Mutating a nanobody against Ribonuclease PH

The target is Ribonuclease PH: MRPSRRAPDELRPVTLERGVVKYAEGSCLVKFGDTHVLVTATLEDRLPPWLKGQGRGWVTAEYGMLPRATSERTRREASAGKQSGRTVEIQRLIGRSLRTIINLEALGERQITVDCDVLQADGGTRTASITGAWVALADCVNWMKARNMVKANVLRDNVAAISCGIYNGTPVLDLDYAEDSEAQTDANFVMTGDGRIIEVQGTAEREPFTQDELLALMALAQKGIARLVDLQKLAVA

The starting nanobody, numbered sequentially rather than by an antibody scheme: QLQLVESGGGLVQAGGSMRLSCAASRNTTGLAMGWHRQAPGKQRELVAKIIRKVTIYADSVKGRFTISRDNTKNTVYLQMNSLKVEDTAVYYCAAQDVLKLETYWGQGTQVTVSS

This is the structural model for those sequences.
């Protein structure tokens, strides 16, 4: 029995609340159980110099954790003067995941910056961040559409992400921290709303996993992501 | 375009039940379907939404109302139980295309709950 007592294919309770901050054009407070991430999408009228004049925009992401997002306080990376490799890896993953479902020409010569701030970490901060980022982005695009700033559809599809792992020999969906710390294998999947794969990350902690185990994890991830995409659609509806 | 037609409203006593239907003019697979309501002098508010089998309810109706859909009939239902006088409103069906950020509304059906 997994520590969370969830069925093998069961997500943690998921909430996606948009419009949660005053200034950013889009926002989402995403919760995967006790993992809480605040996401903002900020419209900027500036492009990187190498993109100017090409008739299309850009989307980028930044990621960080509050010092007390964890059981023990960690120092702010800004105070230390350097981002960790994990932070850089996660923010690059978020950025490229979002760009796969954006029509940059429809966005026009504008940039959207997505900021993901982990308030509480209980496993799956990168997957919660990606899932909430799509909602914040959609919220921002809705803000632009209401002001006639865009004419074509900016969003090609949804994108969501979820973790899976092998826990005591059983493939299970959506690991919390207790489960992730003891899992034999952990994986992360990023997929579009129509089920195409953007990223697969998988690591064995002890025994290597089999192809059949990978396929089982992928099937769980497809089921979990389909549910997350439905929740995203309801959140922005 | 997409047309939505509500039916099933009317007068009902407090504590009673009623089922609203919303017939769509074409297939609504992939759309978020929902019910909103507007009481006299108040703003339109969400009652319930559904996409596939995932549902969301307003706190004021949780446990009393159930949204469902029948894709073979392109119809969405709202089963309303334990009705209260404050449930009196015009109920509107909505269909939402989330990627295009567009909403289609029905014309509404009156529900009146008498004490």
């Amino acid at each position: 029995m997994r520590p969370s007592r969830r069925a093998p294919d069961e997500l943690r309770p998921v909430t996606l609340e948009r419009g949660v901050v005053k200034y950013a054009e889009g926002s989402c407070l995403v919760k995967f159980g006790d993992t809480h991430v605040l996401v903002t999408a900020t419209l900027e009228d500036r492009l990187p110099p190498w993109l100017k004049g090409q008739g299309r925009g850009w989307v980028t992401a930044e990621y960080g954790m509050l010092p007390r997002a964890t059981s023990e306080r960690t120092r702010r990376e800004a105070s230390a003067g350097k981002q960790s490799g994990r932070t850089v890896e996660i923010q690059r993953l978020i950025g490229r995941s979002l760009r796969t479902i954006i029509n940059l020409e429809a966005l026009g010569e504008r940039q959207i910056t997505v900021d993901c701030d982990v308030l509480q970490a209980d496993g799956g901060t990168r997957t919660a961040s990606i899932t909430g980022a799509w909602v914040a982005l959609a919220d921002c695009v809705n803000w632009m559409k209401a002001r006639n700033m865009v004419k074509a559809n900016v969003l090609r599809d949804n994108v969501a992400a979820i973790s899976c792992g092998i826990y005591n020999g059983t493939p299970v969906l959506d690991l919390d921290y207790a489960e992730d710390s003891e899992a034999q294998t952990d994986a992360n999947f990023v997929m579009t709303g129509d089920g195409r794969i953007i990223e697969v990350q998988g690591t064995a902690e002890r025994e290597p996993f089999t192809q059949d185990e990978l396929l089982a994890l992928m099937a769980l991830a497809q089921k979990g992501i389909a549910r997350l995409v439905d929740l995203q659609k309801l959140a922005v509806a | 375009q997409l047309q939505l037609v509500e039916s099933g409203g009317g007068l009902v006593q407090a504590g009673g039940s009623m089922r609203l239907s919303c017939a769509a003019s074409r297939n609504t697979t992939g759309l978020a379907m929902g019910w909103h309501r507007q009481a006299p002098g108040k703003q339109r508010e969400l009652v319930a939404k559904i996409i596939r089998k995932v549902t969301i309810y307003a706190d004021s109706v949780k446990g009393r109302f159930t949204i469902s859909r029948d894709n073979t009939k392109n119809t969405v239902y709202l089963q309303m139980n334990s009705l209260k006088v404050e449930d009196t409103a015009v109920y509107y069906c909505a269909a939402q295309d989330v990627l295009k950020l567009e909403t289609y509304w029905g014309q509404g059906t009156q529900v009146t709950v008498s004490s």

Every structure here is modeled, and every effect on binding is a prediction, not a measurement.

What does Val54→Leu + Ile56→Ala do in the binder's CDR2 loop? Predicted binding is greatly improved, and this variant becomes the running best. Leu54 keeps valine's contacts with Arg227, Asp230 and Leu231 on a target helix but leaves Leu234, which the shortened residue 56 now only grazes. Elsewhere, binder Leu101 gains a backbone hydrogen bond to target Lys145. The pair may let the nanobody sit more comfortably, though neither mutation can be credited alone.

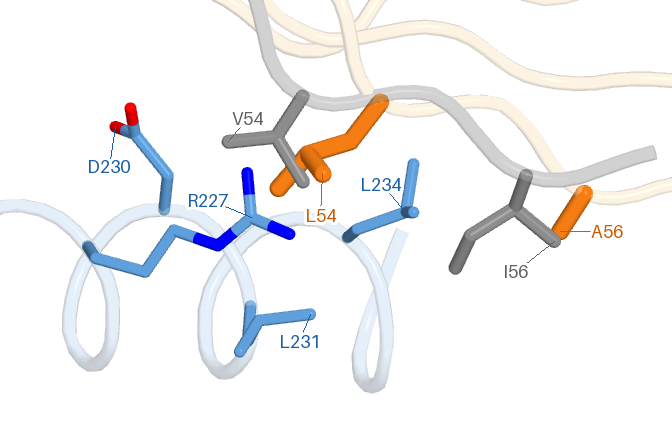
Val54→Leu + Ile56→Ala beside target Arg227, Asp230, Leu231 and Leu234, with old side chains gray, new ones orange and target residues blue. Throughout, dashed lines are the polar contacts of just the one model drawn; the text goes by what most predictions agree on, which may be fewer bonds.

How does Gly30→Tyr + Leu99→Trp fare? It is predicted to weaken binding severely. Beforehand, Gly30 in CDR1 brushes target Lys233 and Leu99 in CDR3 rests against target Asp157. Afterward, the nanobody cannot be placed reliably. One or both rings may be too bulky, but there are no trustworthy contacts to show it.

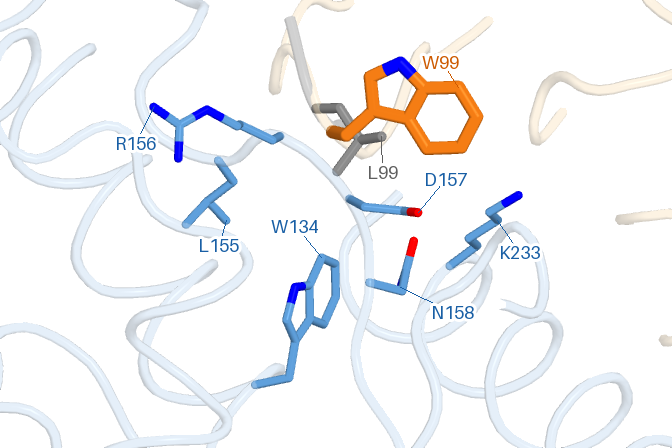
Leu99→Trp among target Trp134, Arg156, Asp157 and Asn158.

What about Ile51→Leu + Ala56→Val, both in CDR2? The predicted effect is negative. Leu51 meets target Asp230, Lys233 and Leu234 just as isoleucine does, Val56 restores packing against Leu234, and binder Leu99 picks up target Arg156. These contacts do not explain the loss.

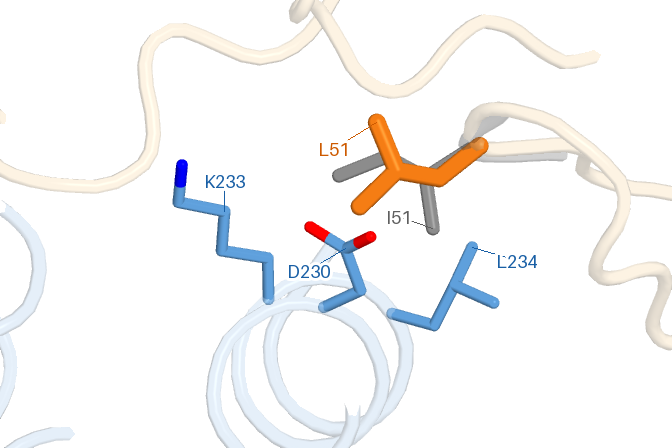
Ile51→Leu beside target Asp230, Lys233 and Leu234.

Does putting aromatic rings into CDR3 with Lys100→Phe + Leu101→Phe matter? Predicted binding is essentially unchanged, so the running best stays. Where Lys100 only skims the target, Phe100 lies against its Ala152 and Asn153 and makes a backbone hydrogen bond to its Lys145. Phe101 adds target Ala138 and Leu155 to leucine's contacts with Val141, Asn142 and Lys145. A wider footprint need not be a better one.

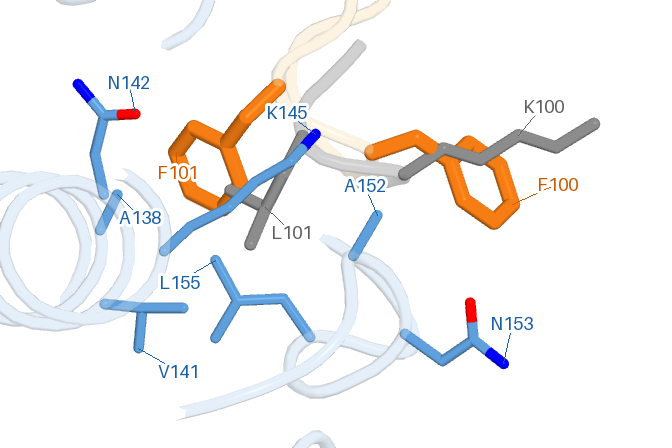
Lys100→Phe + Leu101→Phe near target Ala138, Val141, Asn142, Lys145 and Asn153.

And Lys100→Arg by itself? The predicted effect is neutral. Arginine keeps the positive charge and the same faint contact with target Lys145 and Asn153, so the interface has little reason to notice.

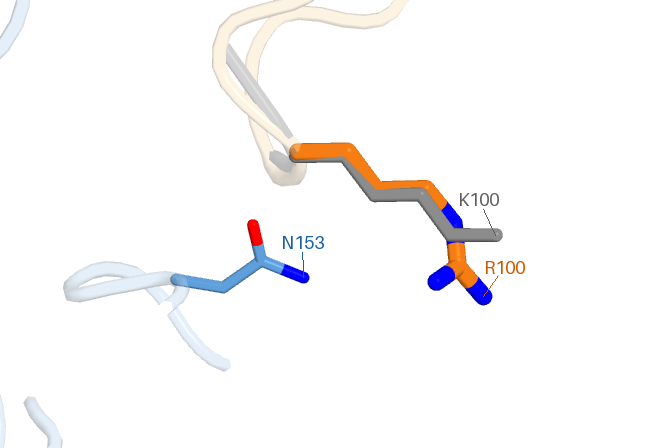
Lys100→Arg next to target Asn153.

What happens one position along, with Leu101→Thr? This mutation is expected to hurt binding. Threonine still touches target Lys145 but loses the backbone hydrogen bond to it, along with the packing against Val141 and Asn142. A short, polar side chain probably cannot cover this helical patch as leucine does.

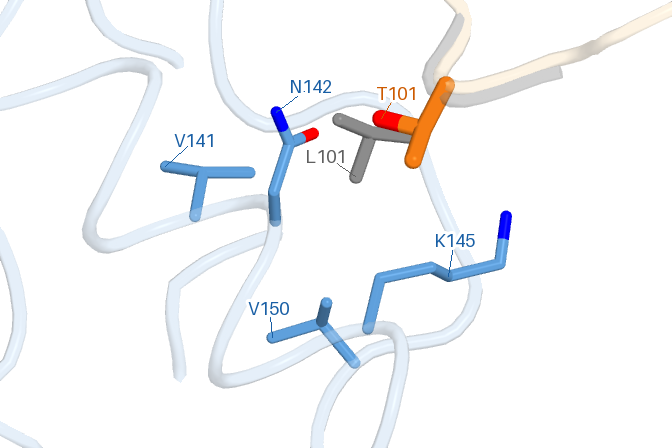
Leu101→Thr with target Val141, Asn142, Lys145 and Val150.

What comes of reversing a CDR2 charge with Lys53→Asp? It is predicted to strengthen binding and joins the running best. Lys53 has no stable partner, whereas Asp53 forms a salt bridge with target Arg227. This trial isolates the mutation, and the likely reason for the gain is that a negative side chain now faces a positive one.

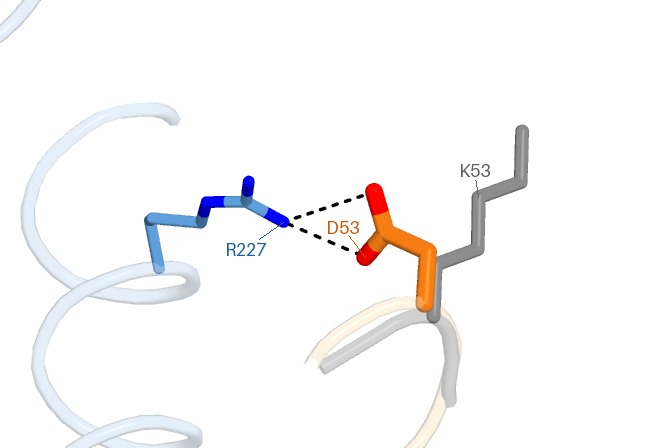
Lys53→Asp beside target Arg227.

How does the design respond to Ala56→Tyr + Gln96→Tyr? Predicted binding is improved, and both tyrosines are carried forward. Residue 56 gives up its light touch on target Leu234 and finds no lasting replacement, while Tyr96 in CDR3 leans on target Ala237, as glutamine does. Binder Lys49 also ends up near the similarly charged target Arg18. None of this accounts for the gain or shows which tyrosine matters.

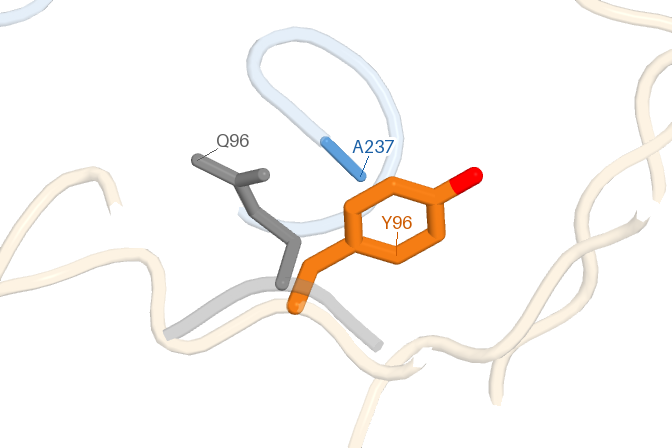
Gln96→Tyr next to target Ala237.

Does Ala32→Val + Lys100→Glu shift anything? Predicted binding stays about level, and the pair is left behind. In CDR1, Val32 firms up alanine's glancing contacts with target Lys233 and Ala237 and adds Leu234. Binder Lys100 by now has a backbone hydrogen bond to target Lys145 and contact with Asn153, and Glu100 keeps both. Binder Lys49 is no longer close to target Arg18, yet no net benefit appears.

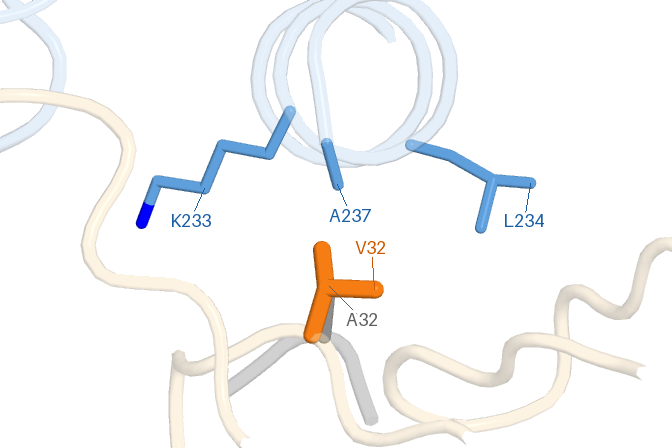
Ala32→Val with target Lys233, Leu234 and Ala237.

What does Ile50→Leu do in CDR2? It has no appreciable predicted effect. Either side chain only grazes target Leu234, so moving its branch point probably changes little at the interface.

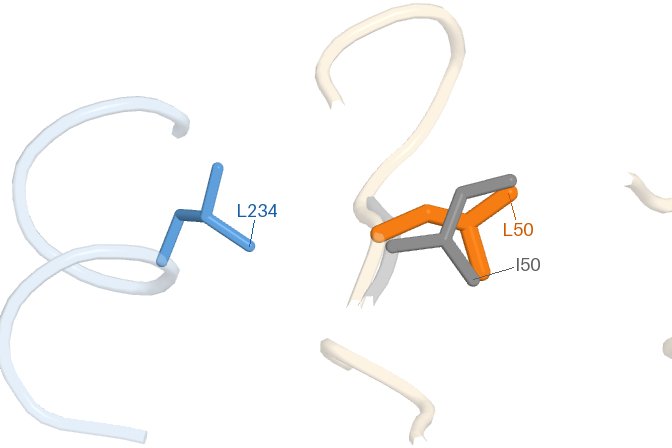
Ile50→Leu near target Leu234.

Where does Asp53→Trp + Val98→Tyr lead? Predicted binding is sharply reduced. Trp53 loses the salt bridge and hardly reaches target Arg227. In CDR3, Tyr98 keeps valine's contact with target Lys233 but trades Val236 for Trp134 and Asn158. The missing charge pair is a plausible cause, although the larger residue at 98 may contribute.

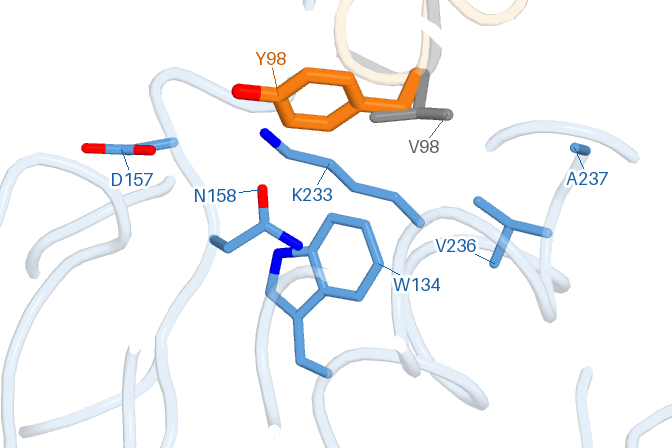
Val98→Tyr among target Trp134, Asn158, Lys233 and Val236.

What if Leu99→Pro puts a rigid residue into CDR3? Binding is predicted to stay much the same, so leucine remains. Proline preserves the contacts with Arg156 and Asp157 in a target loop, while binder Leu101 additionally reaches target Ala138 and Leu155. The loop seems able to accommodate proline's restricted backbone.

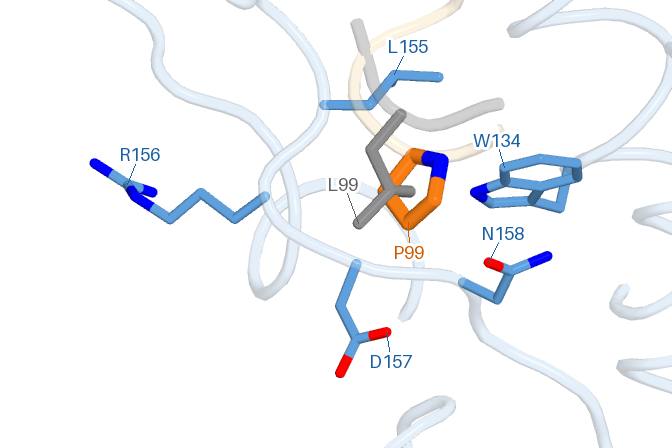
Leu99→Pro beside target Leu155, Arg156, Asp157 and Asn158.

How does Lys100→Glu behave on its own? The predicted effect is again neutral. Glu100 drops the contact with target Asn153 but retains the backbone hydrogen bond to Lys145. A bond made through the backbone needs no particular side chain, which may be why either charge is tolerated.

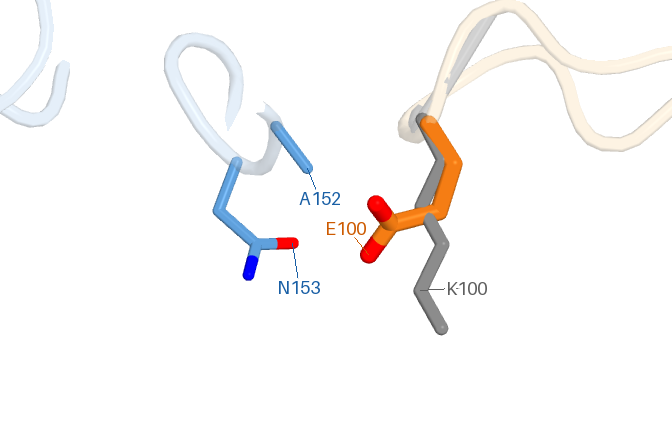
Lys100→Glu near target Ala152 and Asn153.

What is the result of Thr55→Gln + Leu101→Tyr? Predicted binding holds roughly steady, and neither mutation is kept. Residue 55 in CDR2 stays at the fringe of target Leu234. Tyr101 retains target Val141 and Asn142 and adds Ala138, Lys145 and Leu155. As with phenylalanine, reaching beyond leucine's patch appears to add little.

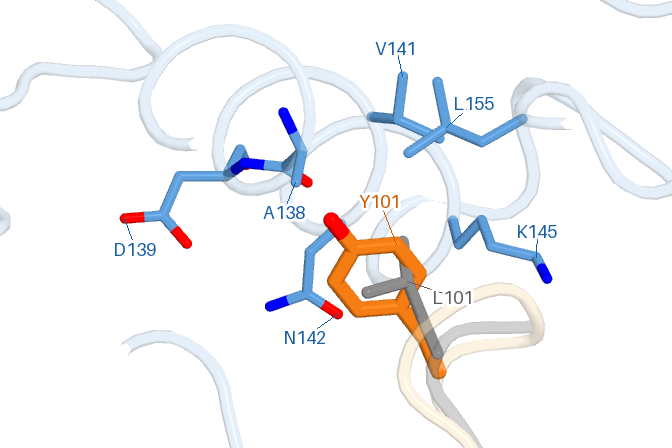
Leu101→Tyr among target Ala138, Val141, Asn142, Lys145 and Leu155.

How about Ile51→Asn + Asp53→Trp? This pair is predicted to diminish binding greatly. It replaces both the hydrophobic side chain lying across target Asp230, Lys233 and Leu234 and the acid paired with Arg227. Either loss could matter, but the variant yields no dependable bound structure to inspect.

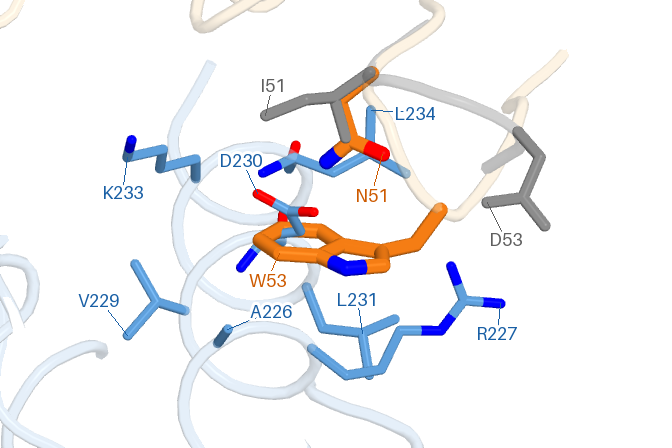
Ile51→Asn + Asp53→Trp laid onto the earlier design's pose, near target Arg227, Asp230, Lys233 and Leu234.

What does the hydrophobic exchange Ile51→Phe + Leu99→Ile bring? Predicted binding is about unchanged, and the running best stands. Phe51 covers the same target residues as isoleucine, and Ile99 adds target Leu155 to Arg156 and Asp157. Contacts also appear elsewhere, including a hydrogen bond from binder Lys49 to the backbone of target Ala235, without an evident payoff.

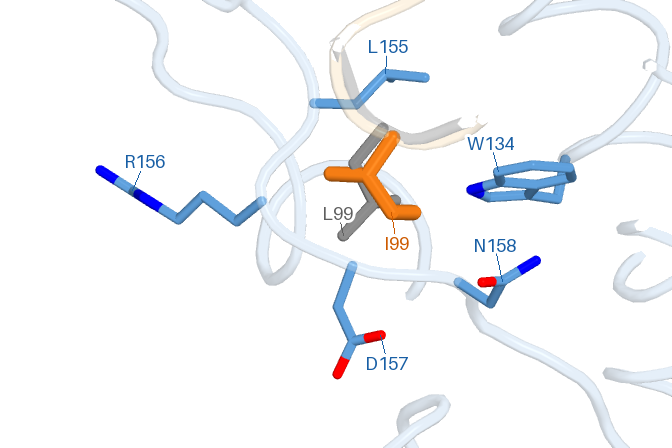
Leu99→Ile beside target Leu155, Arg156 and Asp157.

What follows from Ile51→Leu + Leu54→Val? The combination is expected to hurt binding. Leu51 loses target Leu234, while Val54 trades target Arg227 and Asp230 for Leu234, keeping Leu231. Binder Arg52 also comes near target Lys233, a potentially repulsive pairing. The loop may fit the helix less well, but the trial does not separate the mutations.

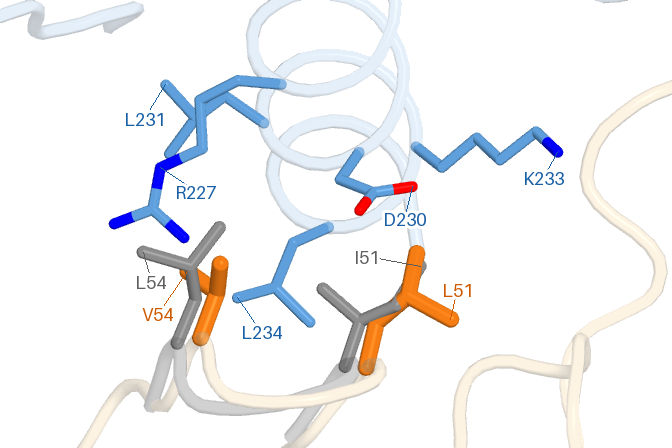
Ile51→Leu + Leu54→Val with target Arg227, Asp230, Leu231, Lys233 and Leu234.

The overall best design differs from the start by Lys53→Asp + Val54→Leu + Ile56→Tyr + Gln96→Tyr. Its predicted binding is greatly improved, and its interface is modeled with confidence.

Its sequence: QLQLVESGGGLVQAGGSMRLSCAASRNTTGLAMGWHRQAPGKQRELVAKIIRDLTYYADSVKGRFTISRDNTKNTVYLQMNSLKVEDTAVYYCAAYDVLKLETYWGQGTQVTVSS

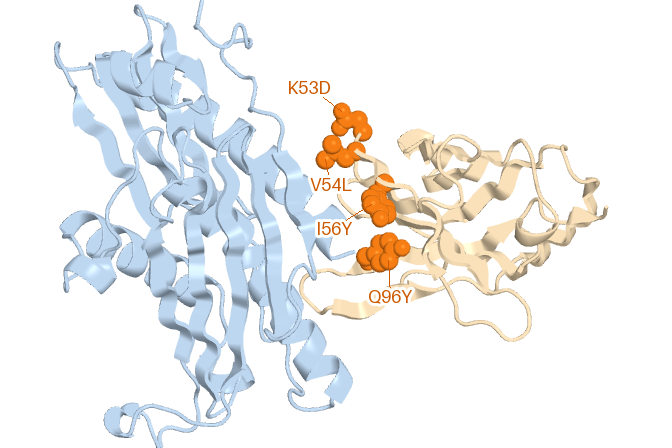
The whole final complex, with the target pale blue, the binder pale orange and side chains that differ from the start as orange spheres.

The predictions favor a binder whose CDR2 matches the target helix around Arg227 to Leu234 in both charge and shape. Binder Asp53 pairs with target Arg227, the only gain traced to a single mutation, and binder Arg52 pairs with target Asp230. Hydrophobic Ile51 and Leu54 on the binder lie along that helix, while its Lys49 hydrogen-bonds to the backbone of target Leu234 and Ala237. The binder's Tyr56 and Tyr96 are favored as a pair, for unclear reasons.

In CDR3, the predictions favor leucine or an aromatic ring at 101, covering target Val141 and Asn142. Binder Val98 sits against target Lys233 and Val236, and binder Glu102 forms a salt bridge with target Lys145, though Glu102, like Lys49 and Arg52, is never varied. Binder position 99 accepts leucine, isoleucine or proline against target Arg156 and Asp157, and position 100 tolerates either charge.

The clearest thing to avoid in the binder is a short, polar threonine at 101. The predictions also disfavor variants with Trp53, Leu51, Asn51 or large rings at 30, 98 and 99, although each appears only alongside another mutation. Extra contact alone repeatedly leaves predicted binding unchanged, so matching charges and preserving the existing hydrophobic fit look like the better guides.